Variants of a minibinder against FliW 2

The starting design is a helical minibinder of 85 residues that rests mainly through its first and third helices on flagellar assembly factor FliW 2 of Desulfotalea psychrophila. However plausible, all structures and binding effects here are computed, not measured.

Target: MNTIKTRFGVIDYDPANLLLFPNGLVGLPHLRNFIVMPNKKEGPLFWIQSVDDPDMAFVLTDPNNFFPDYQIQPGKDEHTTLGISGSDEYFILSVVTVPADQKITLNLAAPIIFTPTNNRAVQVILGGDGYSTKTPLPTVKRHERRSVVNE

Starting design: SEKAFGWAELIFYLFVIDAFLGSELEEVKETARETVEHIKKNLSKEDVKRFRKEALGIYKANGDNLEPEWREIFKELLKAIKELE

The predicted pose of the binder on its target:
Amino acid sequence: MNTIKTRFGVIDYDPANLLLFPNGLVGLPHLRNFIVMPNKKEGPLFWIQSVDDPDMAFVLTDPNNFFPDYQIQPGKDEHTTLGISGSDEYFILSVVTVPADQKITLNLAAPIIFTPTNNRAVQVILGGDGYSTKTPLPTVKRHERRSVVNE
Amino acid sequence: SEKAFGWAELIFYLFVIDAFLGSELEEVKETARETVEHIKKNLSKEDVKRFRKEALGIYKANGDNLEPEWREIFKELLKAIKELE
């Protein structure tokens, strides 16, 4: 059992349970090992704390909660990095930024692919110009709660 | 402590994201109550003031993007936190 002093206090962790990014994060190749912080409820958020830099932590979510048509498929390089085959389970996550004085955003341009099979993840830069690293959350208009009835 | 503060932020971010998802009002109210109870139980008055400043900033920047019922829950959360200062 190891410890790390963070802005959330002293956290105890088992190195065998760390989430591994074999290539680190985009632009931060040294951030490879993360604690997945306990979540009080099942919910849409993952909170991960770097053990390589105590000041670095990230909030992740399934982007399909806000953007249902967002789909990413891992390529050969991602399969190799994750240590998975084509039938293994994976999930797509986006970094959430909750700034104190700005819009809440998702990074849709550089999603994270996570596999529970071996507790590994990879962050991928998507080609093209279709997605933003700072995509604002959509305005809440409750079409589901007030459907267009009379139709 | 900073650990308690960090947990309050996590619960609060869950509340905020639930509100943006348009989750059932009663579920969002429950997460708001959990946020307030955690703050009341675990944070010093100085930390409550610090937390409320952060939460107010998030509300000012994002609250207009919420439907009225969820926005009202957010305002009630902020009021409840202020009463703990």

Binder helix 1 covers a hydrophobic surface that includes target Pro44, Leu45, Trp47 and Phe66, while helix 3 follows the target loop from Val98 to Ile104. Residues are the binder's unless marked as the target's. Each variant is made from the incumbent, the best design so far.

Problem 1. Leu10 in helix 1 rests on target Trp47, and Asn65 in helix 3 hydrogen-bonds to target Lys103. What do Leu10Met and Asn65Ser do together?

Solution. The variant scores below the incumbent. The binder shifts, Met10 adds target Phe8 and Val59, and Ser65 loses the hydrogen bond. Either mutation could be responsible.

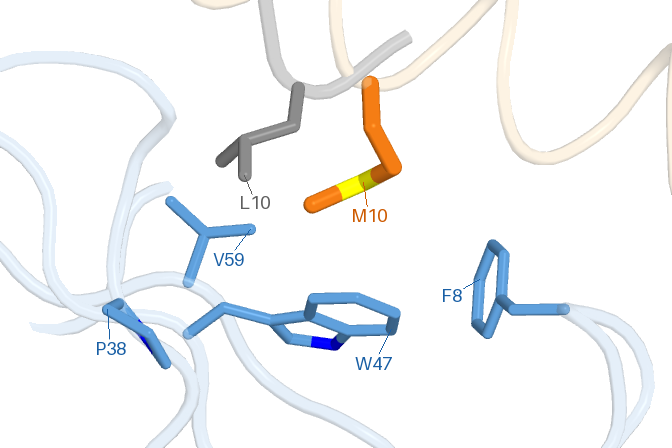
Leu10Met (old side chain gray, new orange) with target Phe8, Pro38, Trp47 and Val59 (blue). Here and below, any dashes link polar atoms that lie close in one sampled model; the text goes by what most predictions agree on, which may be fewer bonds.

Problem 2. In the binder's loops, Glu24 makes no lasting target contact and Glu67 lies against target Val140 and Lys141. How does Glu24Asp with Glu67Leu fare?

Solution. Predicted affinity increases, and both mutations carry forward. Leu67 meets target Val140 and Arg142. A hydrophobic neighbour probably suits that valine, though the mutation is not tested alone.

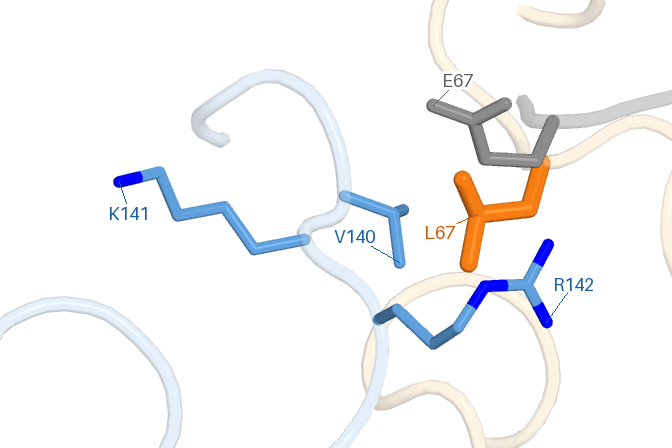
Glu67Leu with target Val140, Lys141 and Arg142.

Problem 3. Leu21 in helix 1 touches target Pro44, Asn65 and Phe66, and Ile58 in helix 3 touches target Val98. What follows from Leu21Trp plus Ile58Val?

Solution. The modelled interface deteriorates sharply. Both positions keep those partners, and Trp21 adds a hydrogen bond, but Leu14 and Ile17 leave target Pro44. The bulky ring may displace helix 1, although Val58 could share the blame.

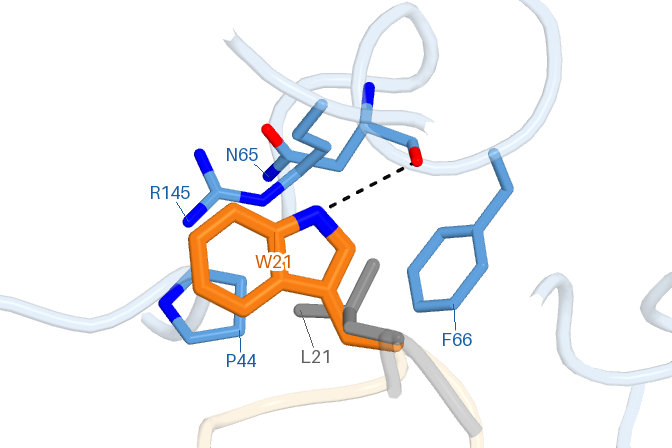
Leu21Trp with target Pro44, Asn65, Phe66 and Arg145.

Problem 4. Leu10 sits against target Trp47. What does Leu10Met do alone?

Solution. It is predicted to bind much more weakly. Met10 touches target Asn39 and Trp47, but Phe20 and Ile58 lose hydrophobic contacts. Branched leucine may seat the binder better than flexible methionine.

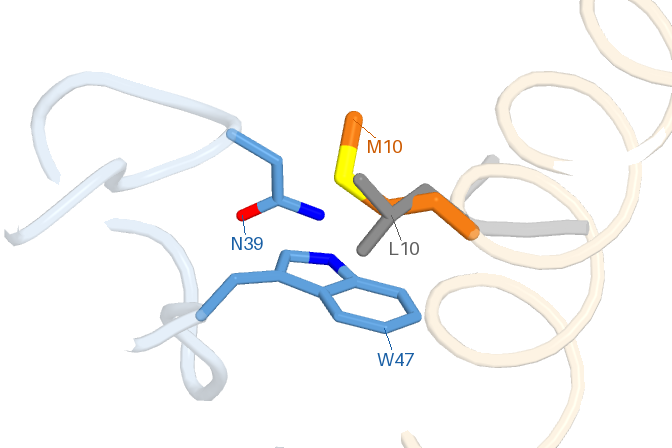
Leu10Met with target Asn39 and Trp47.

Problem 5. Gly57 in helix 3 only grazes target Asp101. How does Gly57Asn compare?

Solution. Predicted affinity decreases. Asn57 settles against target Asp101, while Ile17 loses target Pro44 and Phe66. Making room for a side chain here may disturb helix 1.

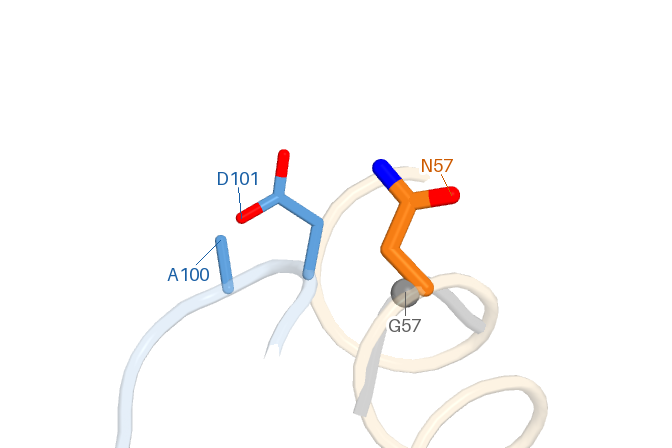
Gly57Asn with target Ala100 and Asp101.

Problem 6. In the incumbent, Trp7 of helix 1 brushes target Phe8, Pro38 and Trp47. What is the effect of Trp7Ile?

Solution. It scores about level, and the incumbent stays. Ile7 contacts target Lys40 instead. The loosely placed ring was perhaps contributing little.

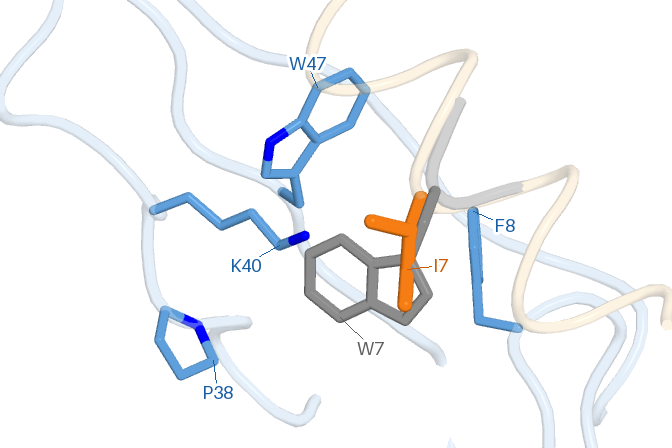
Trp7Ile with target Phe8, Pro38, Lys40 and Trp47.

Problem 7. Leu21 lies on target Pro44, Asn65 and Phe66. What happens with Leu21Ile?

Solution. Predicted affinity is essentially unchanged, so Leu21 remains. Ile21 keeps the same partners, suggesting that either aliphatic shape fits.

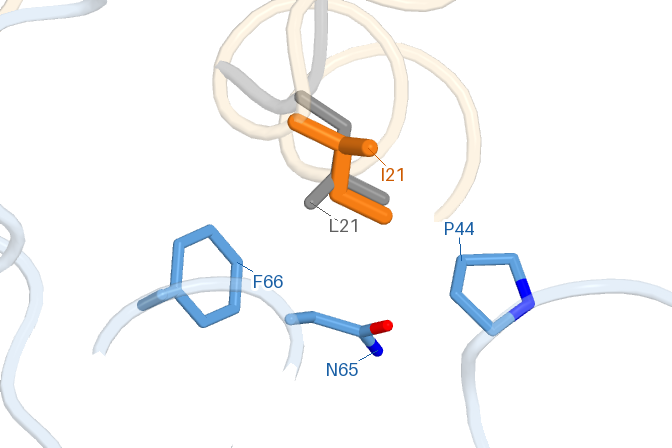
Leu21Ile with target Pro44, Asn65 and Phe66.

Problem 8. The incumbent's Asn65 shares a backbone hydrogen bond with target Val140. How does Asn65Asp fare?

Solution. The variant is predicted to bind more tightly and becomes the incumbent. Asp65 keeps that bond, adds another to target Thr139 and forms a salt bridge with target Lys103. Since the shape hardly changes, negative charge is the likely reason.

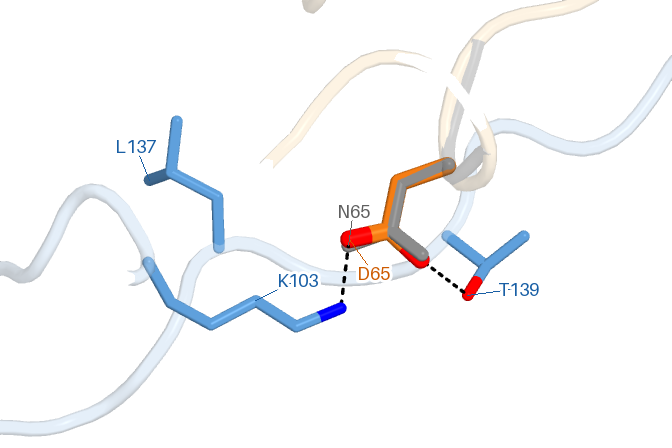
Asn65Asp with target Lys103, Leu137 and Thr139.

Problem 9. Asp24 has no stable target partner, while Leu67 touches target Val140, Lys141 and Arg142. What do the reversions Asp24Glu and Leu67Glu do?

Solution. By the model, this variant is less likely to bind. Glu67 still reaches target Val140 and Arg142, but helix 1 loses hydrophobic contacts, and new salt bridges elsewhere apparently fail to compensate. This fits a preference for Leu67 without isolating it.

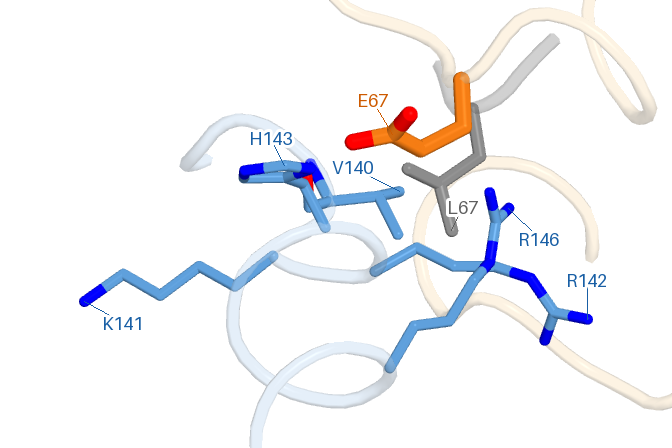
Leu67Glu with target Val140 through His143 and Arg146.

Problem 10. Asn62 in helix 3 hydrogen-bonds to the backbone of target Gln102 and Ile104 and leans on target Lys103 and Ile104. What does Asn62Ile do?

Solution. It scores far below the incumbent, and the binder cannot be placed reliably. Isoleucine's side chain cannot form hydrogen bonds, so an anchor is probably lost.

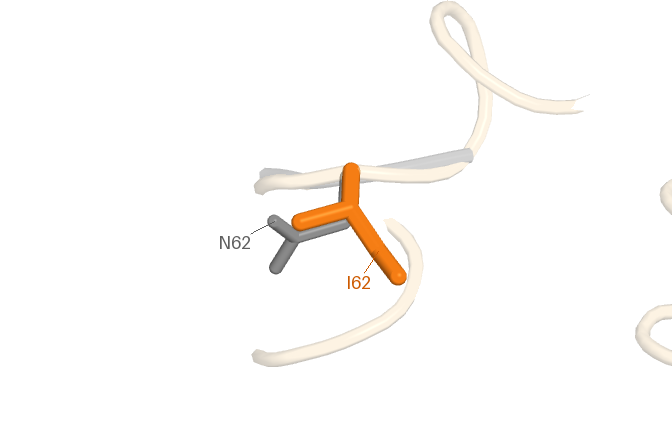
Asn62Ile, with the old binder overlaid on the new pose.

Problem 11. Ala19 in helix 1 makes glancing contact with target Val140. How does Ala19Tyr compare?

Solution. Predicted affinity decreases steeply. Tyr19 still only skims that valine, while Asp65 loses target Thr139 and Ile17 loses target Phe66. The local contacts do not explain so large an effect.

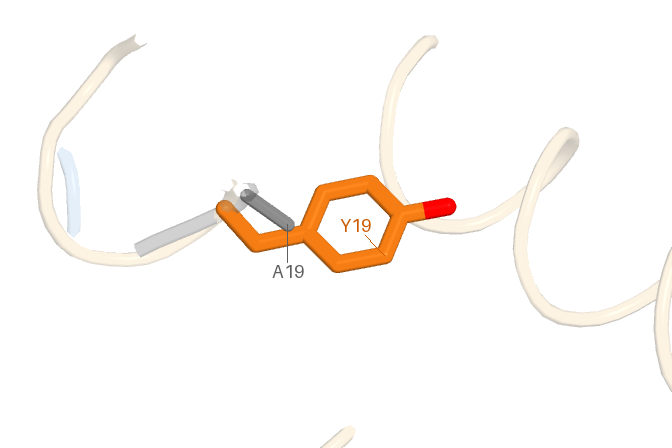
Ala19Tyr, with no target residue near enough to draw.

Problem 12. Phe20 in helix 1 nestles among target Phe66, Ile104 and Leu137. What follows from Phe20Lys?

Solution. The model finds binding far less likely and gives no dependable placement. Burying a charge among these hydrophobic residues is presumably costly.

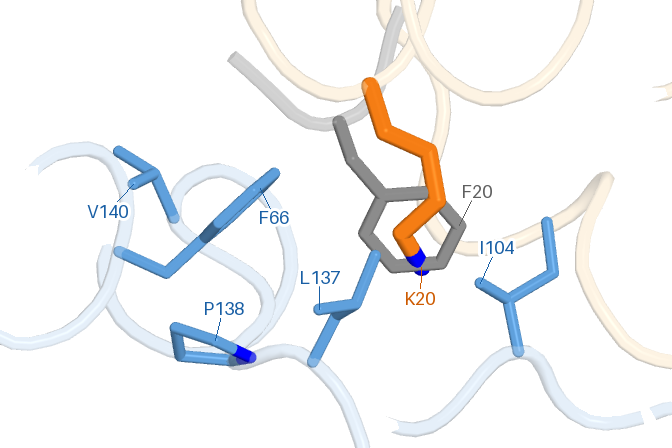
Phe20Lys with target Phe66, Ile104, Leu137, Pro138 and Val140.

Problem 13. Gly6 in helix 1 scarcely reaches target Arg7 and Phe8, and Leu67 spans target Val140 to Arg142. What do Gly6Tyr and Leu67Val do together?

Solution. The modelled interface deteriorates. Tyr6 engages both target neighbours, but Val67 retains only target Lys141, and Glu9 loses its salt bridge to target Arg7. Valine may be too short, tyrosine disruptive, or both.

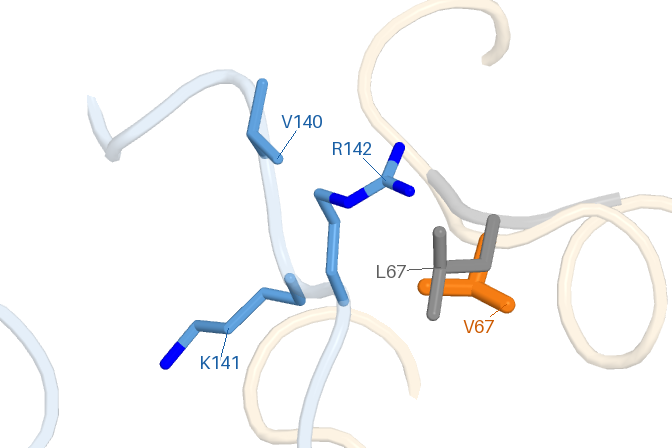
Leu67Val with target Val140, Lys141 and Arg142.

Problem 14. Leu14 in helix 1 rests on target Pro44. What is the effect of Leu14Asp?

Solution. It scores above the incumbent and replaces it. Asp14 only brushes target Asn39, Lys40, Pro44 and Leu45, while Trp7 gains target Phe8 and Tyr13 gains target Val59. A small acidic residue near the lysine may help the helix settle, but no salt bridge from Asp14 appears.

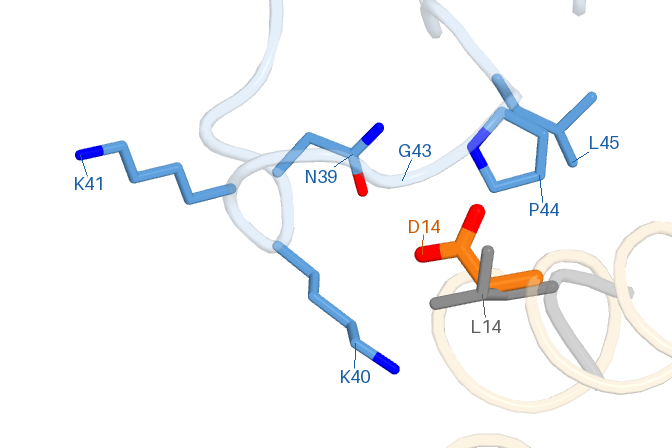
Leu14Asp with target Asn39, Lys40, Lys41, Pro44 and Leu45.

Problem 15. Asp14 lightly contacts target Asn39, Lys40, Pro44 and Leu45. How does Asp14Phe fare?

Solution. The variant is predicted to bind more weakly. Phe14 lies against target Leu45 and Trp47, but Trp7 loses its hydrogen bond to the backbone of target Phe8. As with leucine, hydrophobic bulk here may cost contacts elsewhere.

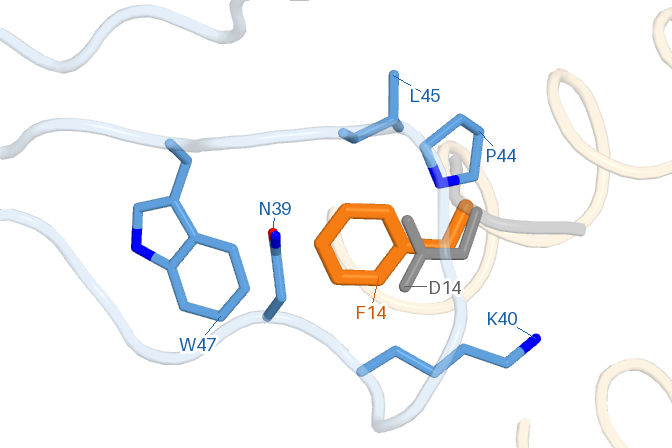
Asp14Phe with target Asn39, Lys40, Pro44, Leu45 and Trp47.

Problem 16. Asn62 still bonds to the backbone of target Gln102 and Ile104. What does Asn62Ile do with Asp14 present?

Solution. Predicted affinity again decreases greatly. This time Ile62 sits against target Lys103 and Ile104, but without the hydrogen bonds, suggesting that packing cannot replace them.

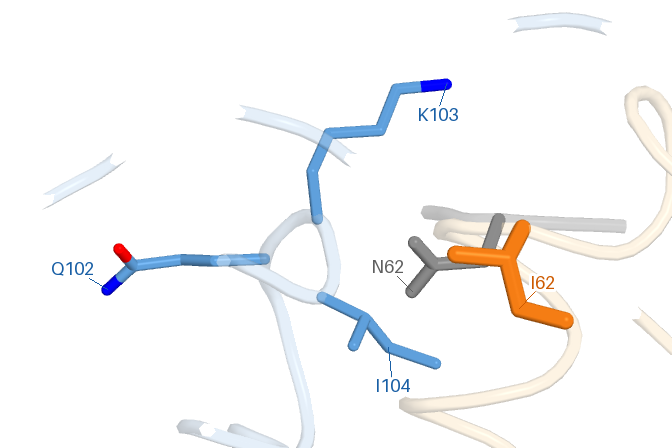
Asn62Ile with target Gln102, Lys103 and Ile104.

The best design is variant 14, carrying Leu14Asp, Glu24Asp, Asn65Asp and Glu67Leu. It scores far above the start, with a confidently predicted interface.

Final design: SEKAFGWAELIFYDFVIDAFLGSDLEEVKETARETVEHIKKNLSKEDVKRFRKEALGIYKANGDDLLPEWREIFKELLKAIKELE

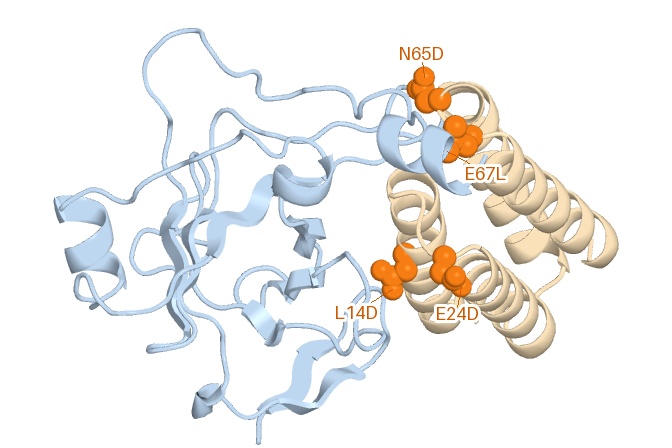
The final complex, with the target pale blue, the binder pale orange and the mutated side chains as orange spheres.

Against this target, the predictions favor a hydrophobic face on helix 1: Leu10 and Tyr13 on target Trp47, Ile17 and either leucine or isoleucine at 21 on target Pro44 and Phe66, and Phe20 among target Phe66, Ile104 and Leu137. Position 14 is an exception, preferring aspartate to leucine or phenylalanine. On helix 3 they favor polar partners, with Asn62 bonding to the target backbone and Asp65 pairing with target Lys103. Leucine at 67 appears to suit target Val140, though that evidence comes only from paired mutations.

The predictions disfavor lysine at 20, isoleucine at 62, methionine at 10 and the larger residues tried at 19 and 57. They also warn against judging a mutation by its own new contacts, since these often come with losses elsewhere.